# A nanobody against a DUF1653 protein from Rhodoferax

How does a binder grip a surface that is both oily and polar? On this DUF1653 domain-containing protein from Rhodoferax, the site was a pair of leucine-bearing strands and the loop joining them, flanked by helical residues. The leucines offered surface to bury, while any glutamate or backbone group stripped of water would need a new partner.

The target sequence: MPPIPLNPDQCKPGVQLRHYKGGLYTVVGTCLIEATLELGVLYKPLQGDKQDTVWMRPLADMQEMVSTENGTVPRFVVIAEAE

The starting nanobody: QVQLQESGGGTVQPGGSLKLSCSAAPEVDLSRYNSGWFRQAPGQEREFVAGIITLIDSLYYADSVKGRFTISRDNAMNAVYLQMNSVKAEDTAVYYCAAVSLSGKLRGPGGIDYWGQGTQVTVSS

Predicted starting complex, target first:
């Protein structure tokens, strides 16, 4: 079975994510992109020099499947739910 | 076949009121979609009127209808409504119910997953 992309219910503060290249992140919250009313996910890295940086991607972009040498996988997956 | 079905269209005088309804089939559970209303006048592009962003339970309106139209949803009936008050000649259009995934774009027509067949609203004196 292919891994399942994160869903909207999983976009809560404290949820931890893994990017397909291995980076670890935590969700800070959500927003709306005003021009499209598309859901945006706010997240920050757990590792490295930029732990205070808050990034945003549209949820649809985070759900996209990416081709890798080891098959097609979601760009992000949930690795830990919020407590 | 029919995933979204509008009703309630008709002729109304300027300044009058009309309520549109949209019923969704069970496979389109509106509590799990963003939903709303679009409209299209002859010779015009289909334009956003009002919408509900389910994840944050928020309502949004086009500037042209703010203060006059109200969108609402009844999850038990799997329905979304558009209350049209203080209608103007410019509101004459075919009104379409729309639903899109929670990750989708609601403000523009290009990303909508389900459309109704439309109901005509005519504002005439």
């Amino acid at each position: 079975m292919p891994p399942i992309p994160l869903n909207p219910d999983q976009c809560k503060p404290g949820v931890q994510l893994r990017h397909y290249k291995g980076g670890l992140y935590t969700v800070v919250g959500t927003c709306l992109i005003e021009a499209t009313l598309e859901l945006g996910v706010l997240y920050k890295p757990l590792q490295g020099d930029k732990q205070d940086t808050v990034w945003m991607r549209p949820l649809a972009d985070m759900q996209e499947m990416v081709s890798t040498e080891n098959g097609t996988v979601p760009r992000f997956v949930v690795i830990a739910e919020a407590e | 076949q029919v995933q979204l079905q509008e009703s309630g269209g008709g002729t109304v005088q300027p300044g009058g009121s009309l309520k549109l309804s949209c019923s969704a089939a069970p496979e389109v559970d509106l509590s799990r979609y963003n939903s709303g209303w679009f409209r299209q006048a002859p010779g015009q592009e289909r334009e956003f009127v009002a919408g509900i962003i389910t994840l944050i339970d928020s309502l949004y309106y086009a500037d042209s209808v703010k203060g006059r139209f109200t969108i609402s949803r009844d999850n038990a009936m799997n329905a979304v409504y558009l209350q049209m008050n203080s209608v103007k000649a410019e509101d004459t259009a075919v009104y379409y119910c729309a639903a899109v995934s929670l990750s989708g774009k609601l403000r523009g027509p290009g990303g909508i997953d389900y459309w109704g067949q439309g109901t005509q609203v005519t504002v005439s004196s």

Residues are numbered sequentially along each chain, without an antibody numbering scheme. Every structure and binding change here was computed from modelled interfaces, and none was measured.

## Trial 1: Leu55 to Phe, Arg107 to Tyr

The nanobody's Leu55, in CDR2, rested on the target's Leu39. Arg107, in CDR3, lay along target Ala35, Thr36 and Leu37, hydrogen-bonding to the Glu34 backbone and pairing backbones with Thr36.

For this variant, we'd expect binding to be far weaker than the starting design's. No reliable pose emerged. Either ring may have been hard to accommodate, and the pair was dropped.

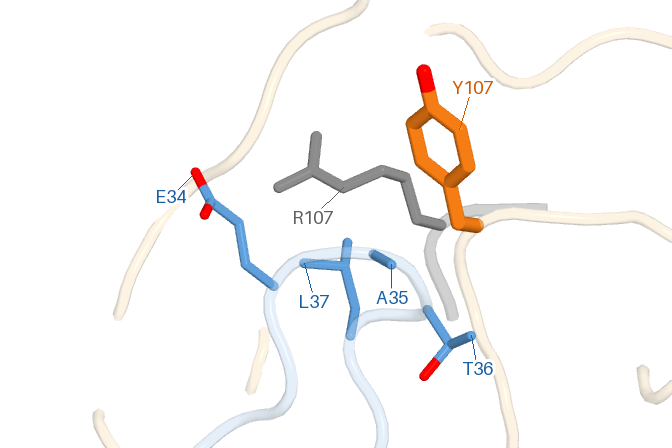
Arg107 to Tyr beside target Glu34 through Leu37, with the old side chain gray, the new one orange and the target's residues blue. Here and below, any dashes link polar atoms that lie close in one sampled model; the description keeps to bonds found in a majority of the models.

## Trial 2: Gly108 to Leu, Pro109 to Ala

Neither of these CDR3 residues had made steady contact with the target.

Under these substitutions, predicted affinity went up, and both were carried forward. Leu108 packed against the target's Thr36, while Ala109 remained out of contact. The added nonpolar surface is a plausible reason, but replacing glycine and proline also changes how a loop bends, so neither substitution gets sole credit.

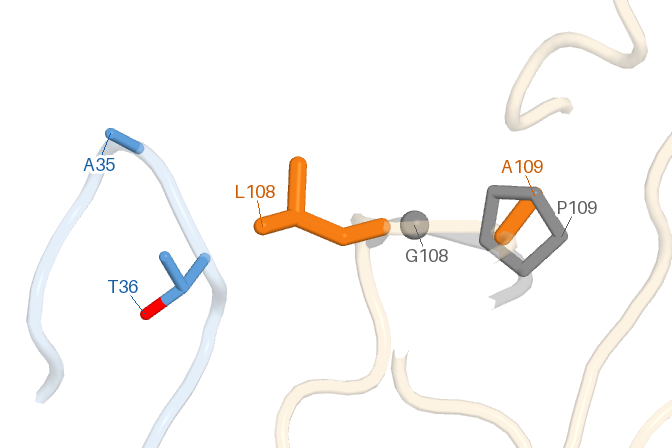
Gly108 to Leu and Pro109 to Ala near target Ala35 and Thr36.

## Trial 3: Lys105 to Thr

Here we examined Lys105 of CDR3, which lay against the target's Thr36 and Glu38.

Predicted binding was greatly diminished, and the model could not place the nanobody with confidence. Threonine is short, branched and uncharged, so it probably could not reproduce lysine's reach along those residues. Lysine stayed.

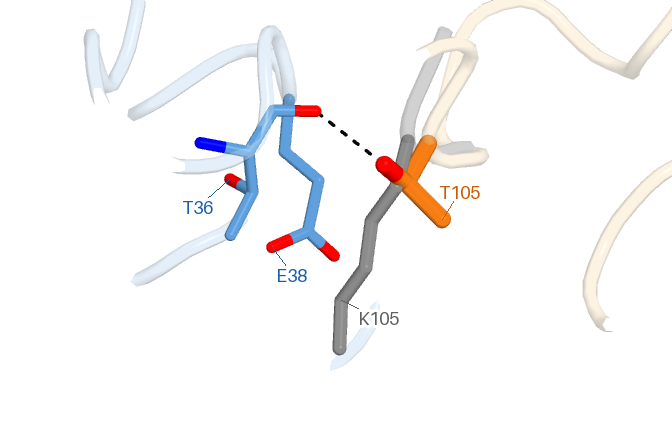
Lys105 to Thr beside target Thr36 and Glu38.

## Trial 4: Tyr60 to Trp

Tyr60, in CDR2, covered the target's Leu32 and Leu37.

The tryptophan variant's computed binding was on par with that of the best design so far. The larger ring met the same leucines, suggesting that there was room for it but little more to gain. Tyrosine was retained.

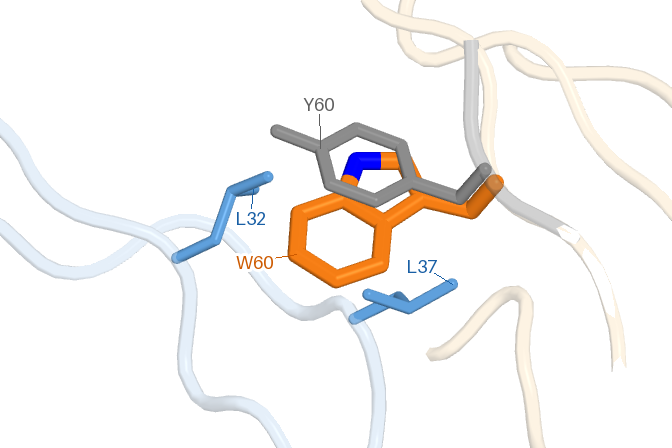
Tyr60 to Trp against target Leu32 and Leu37.

## Trial 5: Leu55 to Trp, Arg107 to Asn

The nanobody's Leu55 now touched target Pro8 as well as Leu39, and Arg107 still followed the target's loop from Glu34 to Leu37.

The model suggested that this pair left affinity far lower than before, with no dependable pose. Tryptophan may have crowded its neighbours, or asparagine may have been too short to span the loop. Neither was kept.

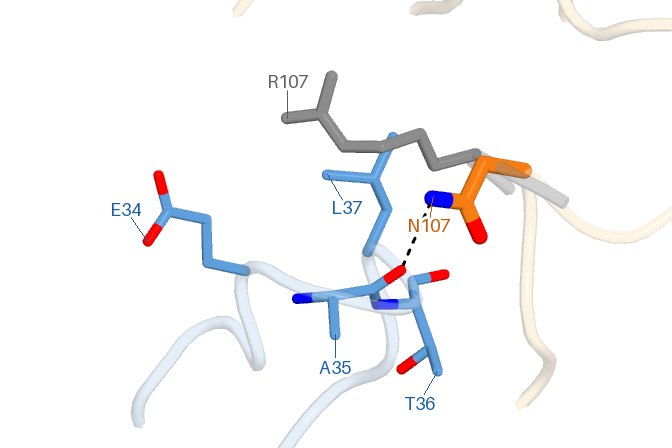
Arg107 to Asn beside target Glu34, Ala35, Thr36 and Leu37.

## Trial 6: Ser103 to Tyr, Leu106 to Thr

In CDR3, Ser103 sat against the target's helical Leu59 and Ala60 and hydrogen-bonded to Gln63. Leu106 paired its backbone with that of target Thr36.

For predicted binding, the combination was very harmful, and it was discarded. The complex had no convincing arrangement. Tyrosine may have been too large beside the helix, or threonine may have disturbed the backbone pairing.

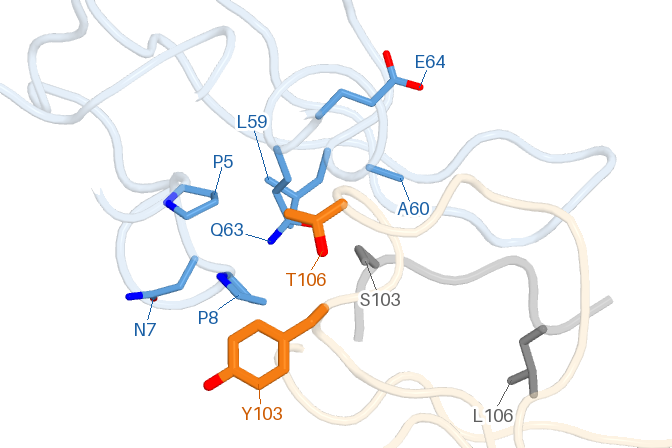
Ser103 to Tyr and Leu106 to Thr, laid onto the earlier design's pose near target Pro8, Leu59, Ala60 and Gln63.

## Trial 7: Leu55 to Val, Ser103 to Thr

The nanobody's Leu55 touched target Pro8 and Leu39, while Ser103 met target Leu59, Ala60 and Gln63.

For this variant, we'd expect stronger binding than for the best design so far, and it took over that place. Val55 only grazed Pro8, and Thr103 kept Leu59 and Ala60 but lost the hydrogen bond to Gln63. The contacts do not explain the gain, though these compact, branched side chains may have let the loops sit more comfortably.

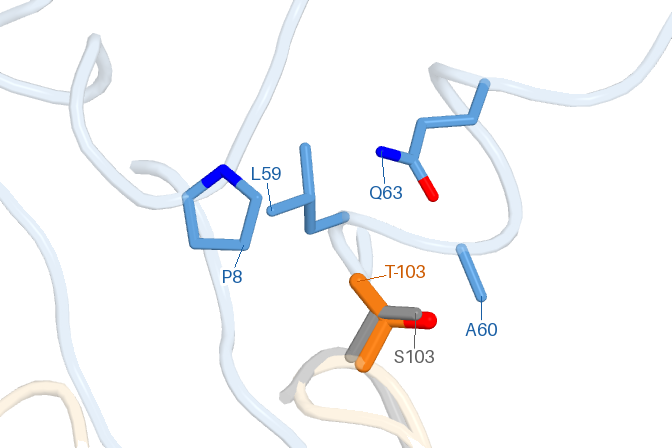
Ser103 to Thr among target Pro8, Leu59, Ala60 and Gln63.

## Trial 8: Leu102 to Ile, Lys105 to Arg

Leu102, in CDR3, leaned on the target's Pro8, and Lys105 lay against target Thr36 and Glu38.

Under this pair, modelled affinity went down sharply, so it was set aside. Yet both positions kept their partners, Arg105 added a salt bridge with Glu38, and the nanobody's Ile53 picked up target Leu37. Nothing in those contacts accounts for the loss, and a new salt bridge was evidently no guarantee of improvement.

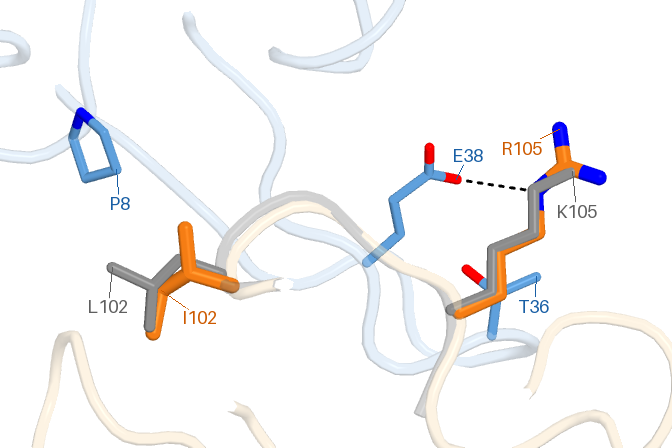
Lys105 to Arg and Leu102 to Ile beside target Pro8, Thr36 and Glu38.

## Trial 9: Ile56 to Tyr

Here we examined Ile56 of CDR2, whose only partner was the target's Leu32.

Predicted binding was enhanced, and tyrosine joined the best design so far. Tyr56 packed against target Cys31, Leu32 and Leu39, and hydrogen-bonded to Thr30 and to the backbone of Thr30 and Cys31. It probably suited this strand because its ring could cover nonpolar surface while its hydroxyl satisfied the polar groups alongside.

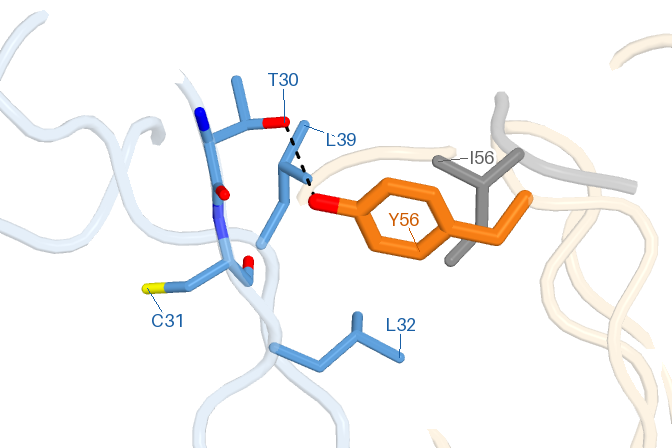
Ile56 to Tyr against target Thr30, Cys31, Leu32 and Leu39.

## Trial 10: Tyr60 to Glu, Leu102 to Phe

The nanobody's Tyr60 spanned target Leu32 and Leu37, and Leu102 met target Pro8.

This variant's computed binding was much weaker than that of the best design so far, which stood. Phe102 still reached Pro8, but Glu60 touched only Leu37, and the nanobody's Tyr56 lost its hydrogen bond to the Thr30 backbone. Putting a charge on a leucine patch was a likely cost, although Phe102 may have contributed.

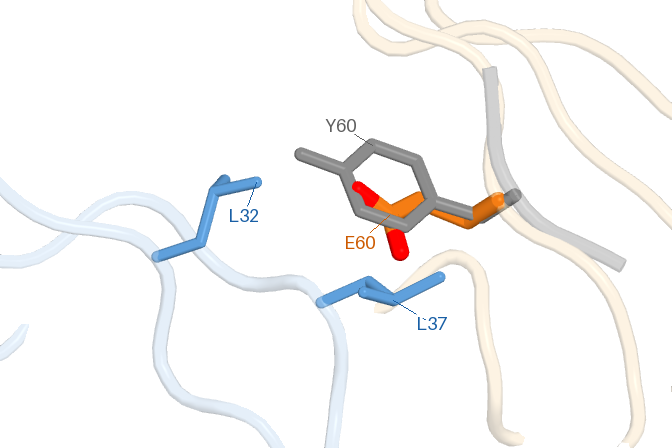
Tyr60 to Glu beside target Leu32 and Leu37.

## Trial 11: Leu102 to Ile, Leu106 to Ser

The nanobody's Leu102 rested on target Pro8. Leu106, besides pairing backbones with target Thr36, now packed against Leu37.

The model suggested that these substitutions left affinity far lower, and it settled on no pose. Serine would give up the nonpolar contact with Leu37, but Ile102 had also appeared in trial 8, so either could be responsible. Both leucines stayed.

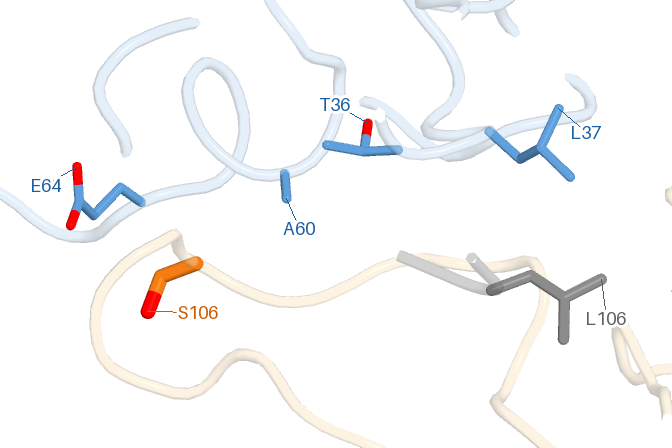
Leu106 to Ser, laid onto the earlier design's pose near target Thr36, Leu37, Ala60 and Glu64.

## Trial 12: Leu106 to Gln, Arg107 to Met

These CDR3 neighbours both hydrogen-bonded to the target's Thr36 backbone and touched Leu37, with Arg107 also reaching Glu34 and Ala35.

For predicted binding, the pair was severely harmful and went no further. The model offered no trustworthy complex. Glutamine put a polar group where leucine had packed, and methionine has no side-chain hydrogen-bond donor, so either might have loosened this stretch.

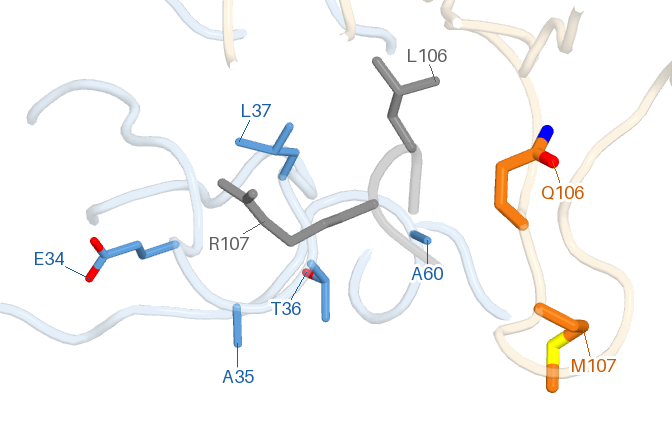
Arg107 to Met and Leu106 to Gln, laid onto the earlier design's pose near target Glu34 through Leu37 and Ala60.

## Trial 13: Ile53 to Thr, Gly104 to Asn

Ile53, in CDR2, packed against the target's Leu32. Gly104, in CDR3, just brushed target Leu37 and Glu38.

For this variant, we'd expect far weaker binding than for the best design so far. Its position on the target was uncertain, and it was dropped. Threonine may have covered Leu32 poorly, or asparagine may have needed room that glycine did not.

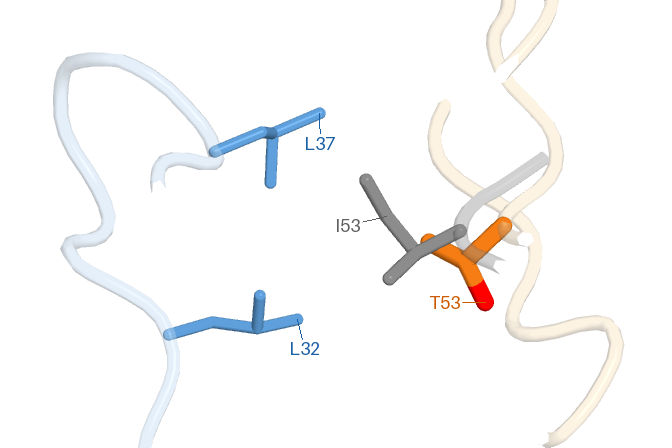
Ile53 to Thr, laid onto the earlier design's pose beside target Leu32 and Leu37.

## Trial 14: Tyr60 to Phe, Leu108 to Met

The nanobody's Tyr60 lay over target Leu32 and Leu37, and Leu108 over target Thr36.

Under these substitutions, predicted affinity held about steady, and the best design so far was unchanged. Both new residues kept the same partners. Together with trial 4, this suggested that position 60 served mainly as an aromatic surface, with little need for a hydroxyl.

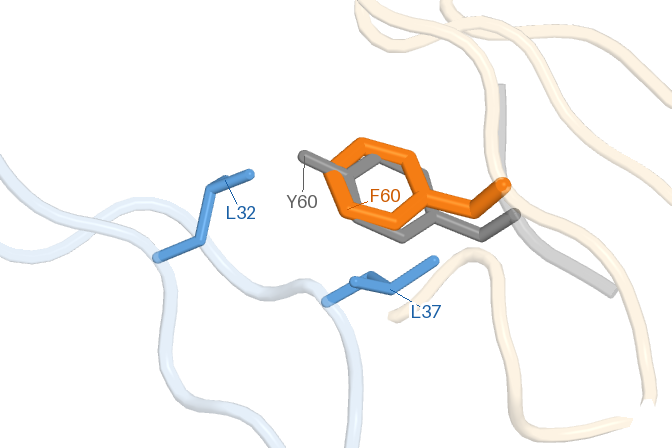
Tyr60 to Phe against target Leu32 and Leu37.

## Trial 15: Tyr56 to Ile, Arg107 to Lys

Here we examined the nanobody's Tyr56, which met target Thr30, Cys31, Leu32 and Leu39, together with Arg107 on the target's loop.

Predicted binding was diminished, and neither substitution was adopted. Lys107 reproduced arginine's contacts, including the hydrogen bond to the Glu34 backbone, whereas Ile56 touched only Leu32. Since this undid trial 9, losing tyrosine was the likelier cause, though lysine was never tested alone.

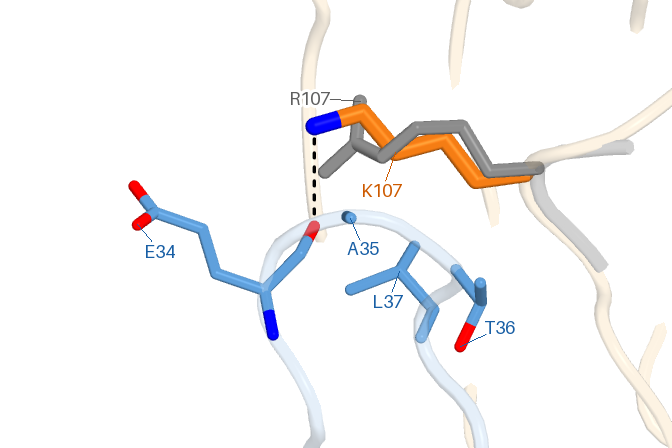
Arg107 to Lys beside target Glu34, Ala35, Thr36 and Leu37.

## Trial 16: Tyr56 to Phe, Arg107 to Gln

The nanobody's Tyr56 hydrogen-bonded to target Thr30 and Cys31, and Arg107 to the backbone of target Glu34 and Thr36.

This variant's computed binding was far weaker than that of the best design so far, so it was not kept. Phe56 packed against target Thr30, Cys31, Leu32 and Leu39 but made no hydrogen bonds. Gln107 held Thr36 and Leu37 while losing Glu34 and Ala35. The missing polar contacts probably mattered, though we cannot divide the cost between the positions.

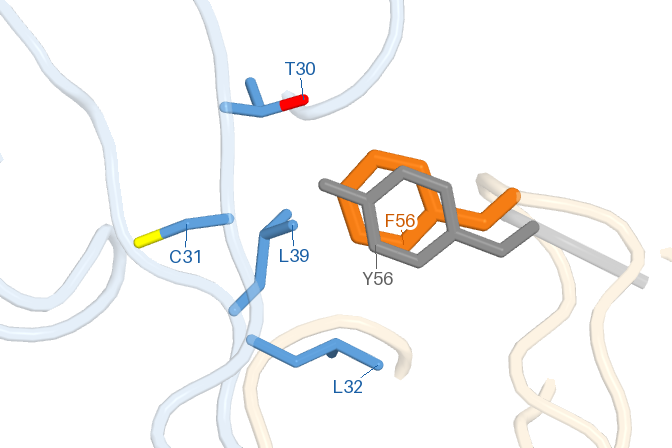
Tyr56 to Phe against target Thr30, Cys31, Leu32 and Leu39.

## What this target wants

The best design overall came from trial 9 and carried Val55, Tyr56, Thr103, Leu108 and Ala109. It was predicted to bind far better than the start, with an interface modelled at moderate confidence.

Its sequence: QVQLQESGGGTVQPGGSLKLSCSAAPEVDLSRYNSGWFRQAPGQEREFVAGIITVYDSLYYADSVKGRFTISRDNAMNAVYLQMNSVKAEDTAVYYCAAVSLTGKLRLAGGIDYWGQGTQVTVSS

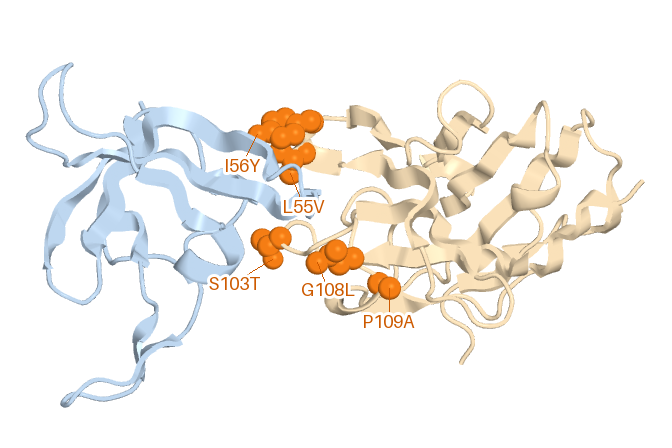
The whole final complex, with the target pale blue, the nanobody pale orange and side chains that differ from the start as orange spheres.

On the target's strands, the predictions favor nonpolar cover with well-placed hydrogen bonds. The nanobody's framework Phe48 met target Leu37, Ile53 met Leu32, Val55 met Leu39, and an aromatic residue at 60 spanned Leu32 and Leu37. Tyr56, which added bonds to target Thr30 and Cys31, was the one gain traced to a single substitution.

Along the target's loop, they favor Leu106 and Arg107 pairing backbones with Thr36, a long, positively charged side chain at 107 reaching the Glu34 backbone, lysine at 105, and leucine or methionine at 108. Toward the helices, they favor Leu102 against target Pro8 and a compact Thr103 against target Leu59 and Ala60.

They argue against threonine at 105. More tentatively, because these changes came in pairs, they disfavor large rings at 55 or 103, a negative charge at 60, polar residues at 53 or 106, uncharged residues at 107, and replacing Leu102 or Gly104.